# A nanobody against a Rhodobacterales coiled coil domain-containing protein

Target sequence: MDRKDAFQEKMQAQLDEWTAEIAKLRAQAEQAQADAKLKYLEEIDTLREHQLKAELKLKEIQDAQGEAWKDMKSGAEAAWDNMNDAMKTAWKRFS

Starting nanobody (VHH) sequence: QVQLQESGGGLVQAGGSLRLSCAASAAISSLNSVGWYRQAPGKERAAAAAASGSTYSTAADSVKGRFTISRDNAKNTVYLQMNSLKPEDTAVYYCAAGYGYLTQLDYWGQGTQVTVSS

Computed backbone of the complex, before any changes:
Amino acid sequence: MDRKDAFQEKMQAQLDEWTAEIAKLRAQAEQAQADAKLKYLEEIDTLREHQLKAELKLKEIQDAQGEAWKDMKSGAEAAWDNMNDAMKTAWKRFS
Amino acid sequence: QVQLQESGGGLVQAGGSLRLSCAASAAISSLNSVGWYRQAPGKERAAAAAASGSTYSTAADSVKGRFTISRDNAKNTVYLQMNSLKPEDTAVYYCAAGYGYLTQLDYWGQGTQVTVSS
Repeated sequence: MDRKDAFQEKMQAQLDEWTAEIAKLRAQAEQAQADAKLKYLEEIDTLREHQLKAELKLKEIQDAQGEAWKDMKSGAEAAWDNMNDAMKTAWKRFS
Repeated sequence: QVQLQESGGGLVQAGGSLRLSCAASAAISSLNSVGWYRQAPGKERAAAAAASGSTYSTAADSVKGRFTISRDNAKNTVYLQMNSLKPEDTAVYYCAAGYGYLTQLDYWGQGTQVTVSS
């Protein structure tokens, strides 16, 4: 497996995990009382915005030719770190 | 099969604005991901703006605050509003769409030329 392919597979798997986690948070938000539900749904919106930025970074790497993707790794990893931090914040607020 | 056709490109002075349109042959409400990509001469194609679902959008850092993607489901059309245009925005702009993540864009238009003069 090529180093670029391995990086992309890892990042794709993390996108899928986040999608599943957001689905769990959405289900929990639907069970909450009215005031809590509104706050939870706003938090979910924030997560989806971060996820979309991460998707964009992975797409840029996917489209890069030759070794150009290596220059994009740090930006992609930063987007992933931001999403993971947002996810931690969301779980704390749902608790 | 979904067909995408861009329009609205042209020549514009720096600081100006353009609005690109992308007409789709199928309901865009079923296309989760839509995006605008651009390719300048001698450069790789790069994302300019993207949207997921009906409400989530983002733009590349180089155009953040200047470009806004939107969609009109009733007209089956995706838009790119480009403001404060710079010569470095000169490129062929492509509309793209798919049913999943931005990494799964299956349908691409033929492109429209945007030229920004100084």

The site lay on the helices of the target, a coiled coil domain-containing protein from Rhodobacterales. One stretch ran from Gln12 to Thr19, and another from Asp45 to Gln62, where leucines lay among charged and polar side chains. Residues are numbered sequentially along each chain, not by an antibody scheme. All structures were modeled, and the effects on binding are estimates that have not been tested experimentally.

## CDR2 and CDR1 along the helical face

The first design put glutamine in place of Tyr56 in the binder's CDR2, and predicted binding was stronger. The tyrosine had hydrogen-bonded to target Asp45 and packed against Asp45 and Arg48. Glutamine hydrogen-bonded to Arg48 instead and lay against Arg48 and Glu49, although binder Glu44 lost a hydrogen bond to the backbone of target Gln65. A flexible amide that can both donate and accept hydrogen bonds may suit this charged patch better than a ring. This design became the current lead.

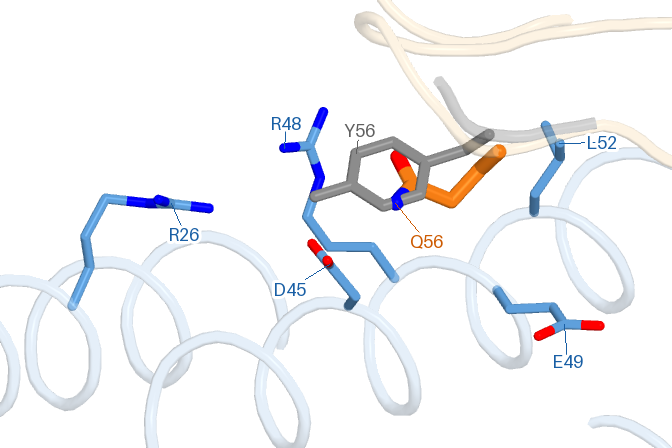
Glutamine in place of binder Tyr56 near target Asp45, Arg48 and Glu49, with the old side chain gray, the new one orange and target residues blue. Only one of the repeated predictions is pictured each time, with dashes for its possible hydrogen bonds; the discussion ignores those that don't recur across predictions.

Proline in place of Ser33, in CDR1, was computed to be unfavorable. The serine had only grazed target Glu55, and proline kept no steady contact. So small a loss hardly explains the result, though proline may have constrained the loop backbone.

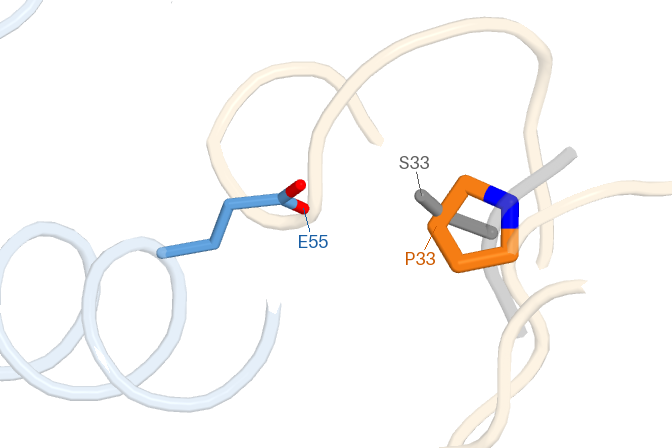
Proline in place of binder Ser33, with target Glu55.

With lysine in place of Ser33, predicted binding was much weaker. Lysine could in principle pair with target Glu55, but modeling found no reliable arrangement of the complex, leaving no contacts to interpret. Serine stayed, perhaps better suited than either replacement to a spot with little room.

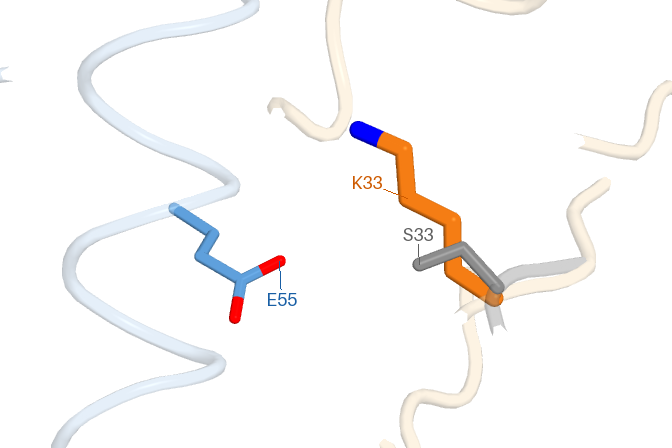
Lysine in place of binder Ser33, overlaid on the earlier design's pose near target Glu55.

Valine in place of Thr58, in CDR2, left predicted binding essentially unchanged. Threonine had rested against target Leu52 and Leu56, and the similarly shaped valine kept both contacts while also reaching Lys53. The hydroxyl seemed to matter little, and the current lead kept threonine.

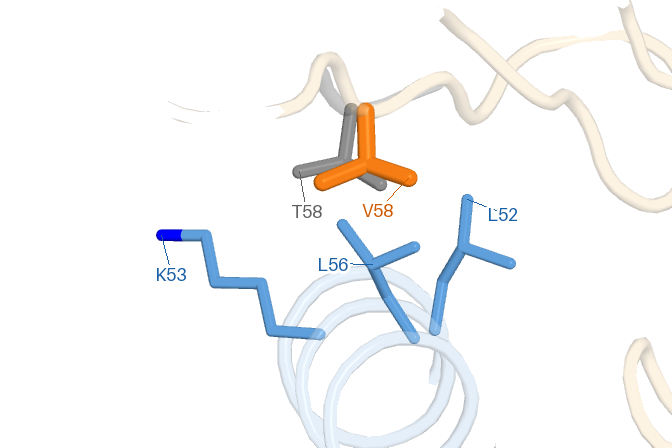
Valine in place of binder Thr58, with target Leu52, Lys53 and Leu56.

The next design combined aspartate in place of Ser52 with serine in place of Thr58, and was computed to be strongly unfavorable. Binder residue 52 traded its packing on target Leu52 for a salt bridge with Arg48, while the smaller residue 58 kept target Leu52 but lost Leu56. The ion pair may not have repaid the cost of placing a carboxylate beside a hydrophobic surface, but this design alone could not separate the two replacements.

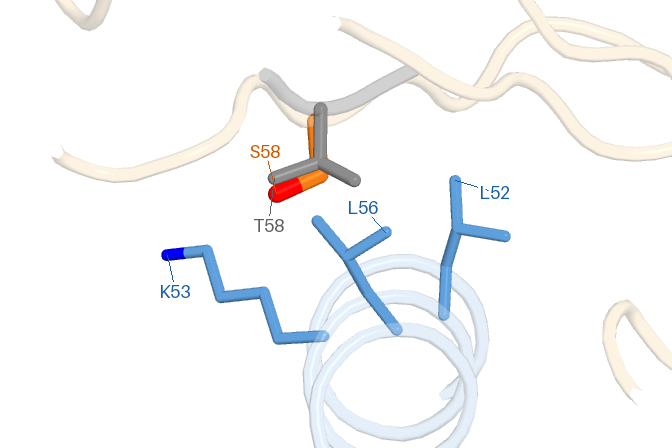
Serine in place of binder Thr58, with target Leu52, Lys53 and Leu56.

Arginine in place of Ser52, together with proline in place of Gly53, made no appreciable difference to predicted binding. Arginine preserved the packing on target Leu52 and formed a salt bridge with Glu55, while proline lost the glycine's faint contact with Arg48. Binder Gln56 gained a hydrogen bond to target Asp45, and binder Glu44 regained its bond to the target's Gln65 backbone. The added contacts brought no net benefit, and neither replacement was kept.

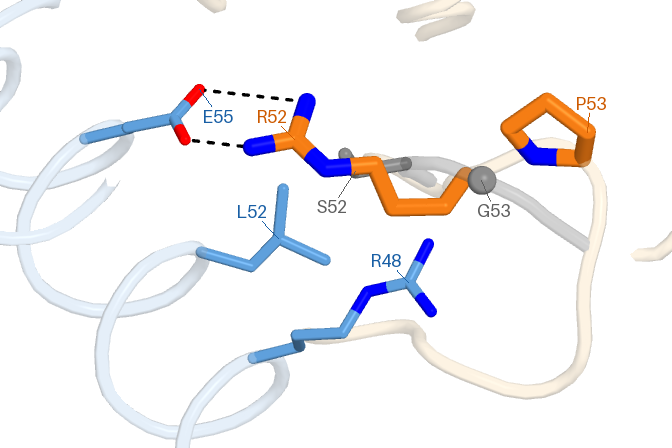
Arginine and proline in place of binder Ser52 and Gly53, with target Arg48, Leu52 and Glu55.

## CDR3, CDR2 and the target's leucines

Methionine in place of Leu102, in CDR3, was computed to be favorable. Both side chains packed against target Leu52, Glu55 and Leu56, and the backbone hydrogen bond to Glu55 persisted. Binder Ala50 now met target Leu56, while binder Thr58 lost it, and binder Glu44 and Gln56 lost their packing on target Gln65 and Glu49, respectively. The contacts did not clearly explain the gain, but an unbranched, flexible hydrophobic chain may fit the leucine surface more closely. Methionine was carried into the current lead.

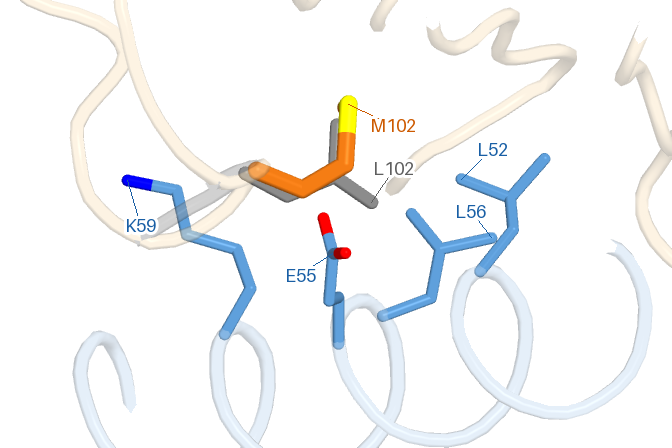
Methionine in place of binder Leu102, with target Leu52, Glu55, Leu56 and Lys59.

Predicted binding became far weaker with isoleucine in place of Thr103. Threonine had packed against target Leu58 and Lys59, and its backbone had hydrogen-bonded to Gln62. The variant gave no trustworthy model of the complex, so the cause remained uncertain. Extra bulk or the missing hydroxyl could have been responsible, and threonine was retained.

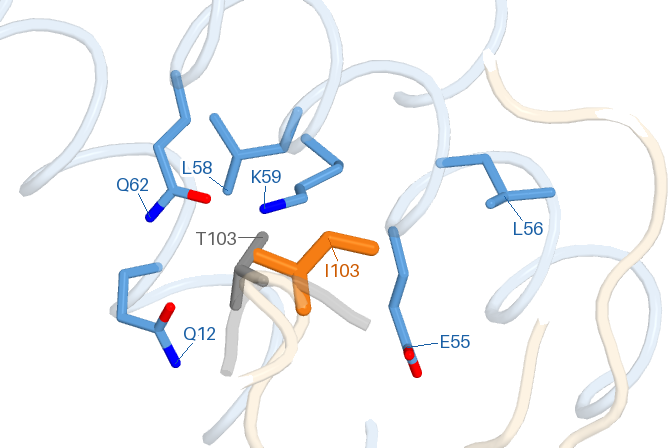
Isoleucine in place of binder Thr103, overlaid on the earlier design's pose near target Gln12, Leu58, Lys59 and Gln62.

Phenylalanine in place of Met102 gave weaker predicted binding. The ring reached the same three target residues and the backbone hydrogen bond survived, but binder Tyr37 and Thr103 both lost contact with target Lys59. A rigid ring may have displaced its neighbors where methionine could adapt, so methionine stayed.

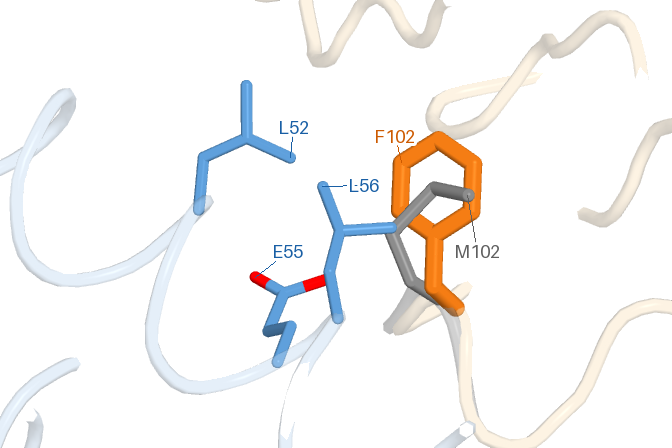
Phenylalanine in place of binder Met102, with target Leu52, Glu55 and Leu56.

Serine in place of Thr58, this time alone, was computed to be about neutral and was not adopted. In the current lead, threonine packed only against target Leu52, and serine did the same. This pointed to the aspartate as the likelier problem in the earlier pair, although that design had been built before Met102 was introduced.

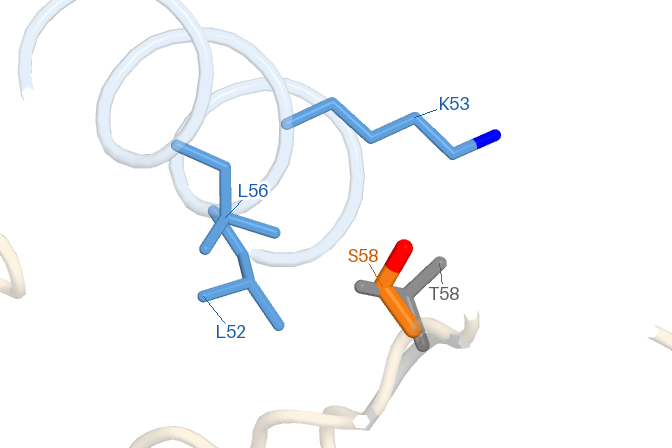
Serine in place of binder Thr58, beside target Leu52, Lys53 and Leu56.

## The loops around target Asp16 and Glu55

Arginine in place of Tyr101, in CDR3, was computed to be highly unfavorable. Tyrosine had spanned both stretches of the site, packing against target Gln12, Leu15, Asp16 and Glu55 and hydrogen-bonding to Asp16, Thr19 and the Leu15 backbone. Arginine offered only a salt bridge with Asp16. Binder Thr58 picked up target Lys53, but binder Met102 lost its packing on target Glu55, and binder Tyr37 and Thr103 lost target Lys59. An ion pair apparently could not substitute for a ring tipped with a hydroxyl.

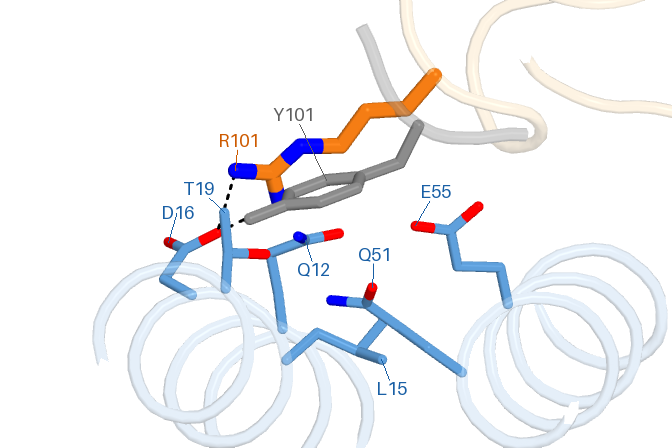
Arginine in place of binder Tyr101, with target Gln12, Leu15, Asp16, Thr19 and Glu55.

With leucine in place of Ile28, in CDR1, predicted binding stayed about the same. Neither residue made steady contact with the target. Binder Tyr37 lost target Lys59 here too, suggesting that this framework contact mattered little by itself. The current lead was unchanged.

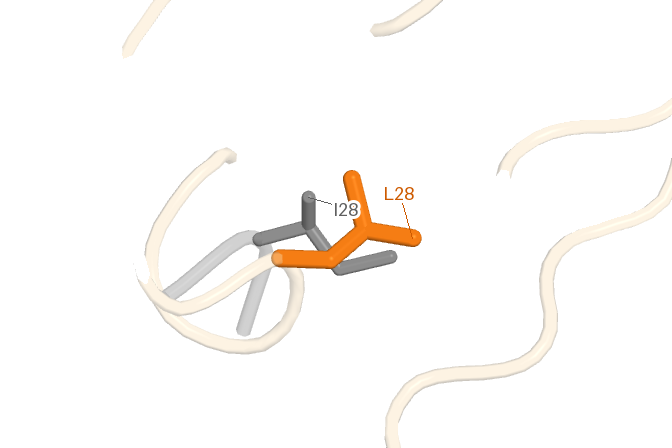
Leucine in place of binder Ile28, with no target residue close enough to be drawn.

Leucine in place of Ser52 and alanine in place of Tyr101 together made predicted binding much weaker. The new leucine covered target Gln51, Leu52 and Glu55, and binder Glu44 returned to target Gln65. Alanine, however, touched only Glu55 and made none of the tyrosine's hydrogen bonds. That loss was the likelier cause, though neither replacement was tested alone.

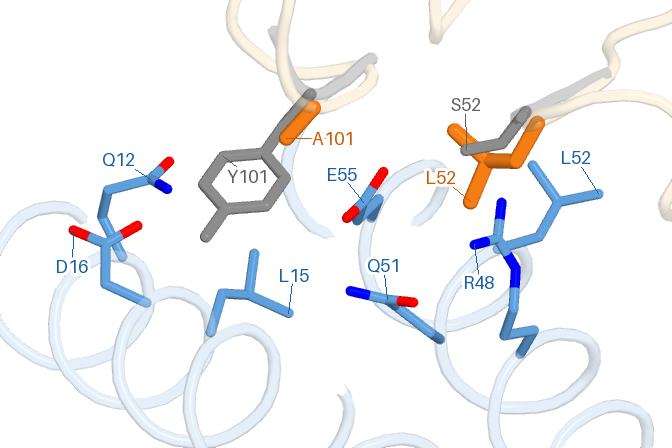
Alanine and leucine in place of binder Tyr101 and Ser52, with target Gln12, Leu15, Asp16, Gln51, Leu52 and Glu55.

For asparagine in place of Tyr101, the computed effect was strongly unfavorable. Asparagine kept only the packing on target Glu55, and its amide was presumably too short to reach the tyrosine's hydrogen-bonding partners. Binder Ser52 also lost target Leu52, and binder Tyr37 and Thr103 lost target Lys59. Tyrosine remained in the current lead.

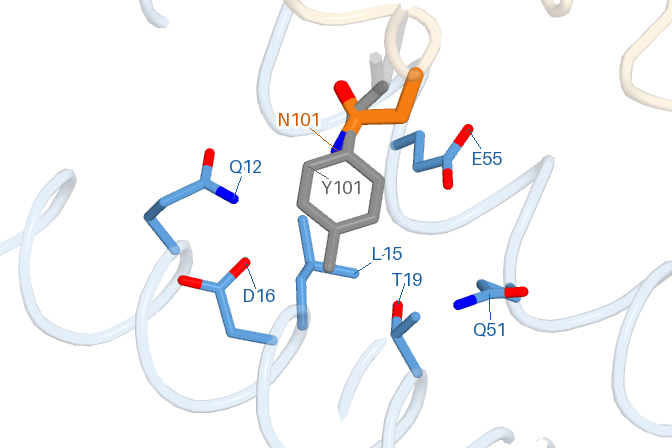
Asparagine in place of binder Tyr101, with target Gln12, Leu15, Asp16, Thr19 and Glu55.

Arginine in place of Asn32, in CDR1, combined with threonine in place of Ser52, produced stronger predicted binding. The asparagine had made no steady contact, whereas arginine formed a salt bridge with target Glu55, despite lying near the like-charged Arg48. Threonine only brushed target Arg48, Leu52 and Glu55, and binder Tyr37 lost target Lys59. The salt bridge was a plausible source of the gain, but the two replacements were not separated. Both entered the current lead.

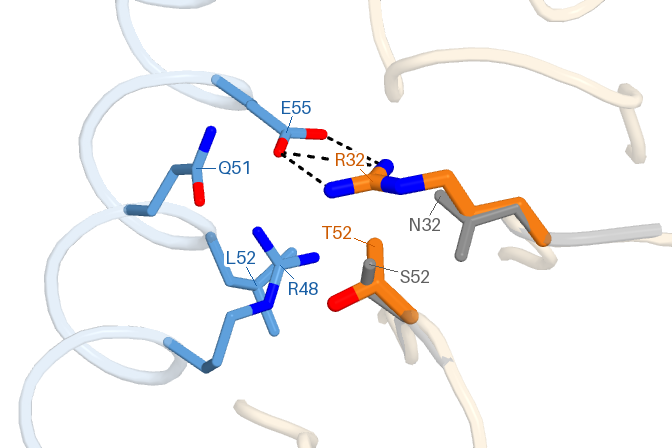
Threonine and arginine in place of binder Ser52 and Asn32, with target Arg48, Gln51, Leu52 and Glu55.

Serine in place of Tyr101 weakened predicted binding. Serine touched only target Glu55, giving up the packing on Gln12 and Leu15 and all of the tyrosine's hydrogen bonds. Binder Arg32 gained a hydrogen bond to target Gln51 and eased away from Arg48, and binder Lys64 moved away from target Lys53, but these shifts did not compensate. A hydroxyl seemed to need the ring's reach, and the replacement was dropped.

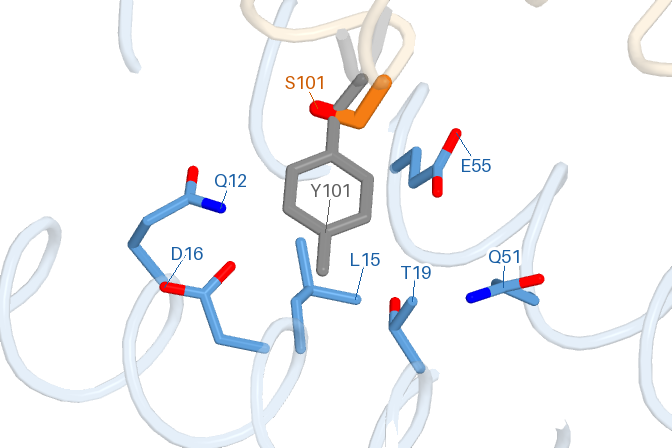
Serine in place of binder Tyr101, with target Gln12, Leu15, Asp16, Thr19 and Glu55.

## What the target wants from a binder

The best design carried Arg32, Thr52, Gln56 and Met102, and its predicted binding was far stronger than that of the starting nanobody. Its interface was modeled with confidence, and binder Gln56 now hydrogen-bonded to target Asp45 while packing against Arg48.

Final sequence: QVQLQESGGGLVQAGGSLRLSCAASAAISSLRSVGWYRQAPGKERAAAAAATGSTQSTAADSVKGRFTISRDNAKNTVYLQMNSLKPEDTAVYYCAAGYGYMTQLDYWGQGTQVTVSS

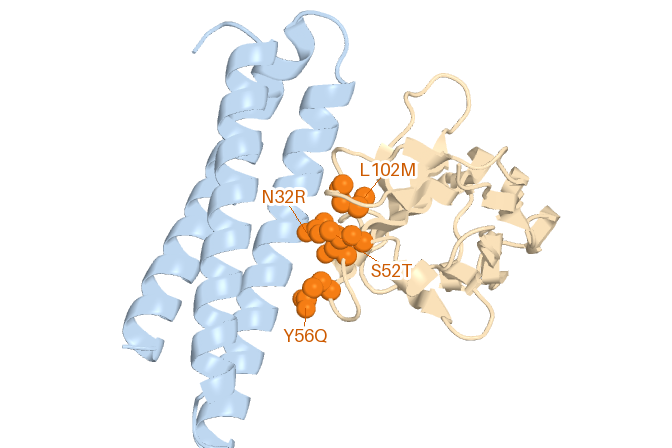
The whole final complex, with the target pale blue, the binder pale orange and side chains that differ from the start as orange spheres.

The predictions favor an interface centered on CDR3. Binder position 101 needs tyrosine, whose ring spans target Leu15 and Glu55 while its hydroxyl reaches the polar groups around Asp16 and Thr19. Position 102 suits a flexible hydrophobic chain against target Leu52 and Leu56, with methionine ahead of leucine and phenylalanine. Position 103 is best left as threonine, beside target Leu58, Lys59 and Gln62.

Around this core, the models favor glutamine at binder position 56, facing target Asp45 and Arg48, and the pairing of binder Arg32 and Thr52 near target Glu55. Binder position 58 tolerates threonine, valine or serine. The predictions argue against shortening or charging binder residue 101, isoleucine at 103, proline or lysine at 33, and probably aspartate at 52. In these models, a new salt bridge did not make up for lost packing and hydrogen bonds.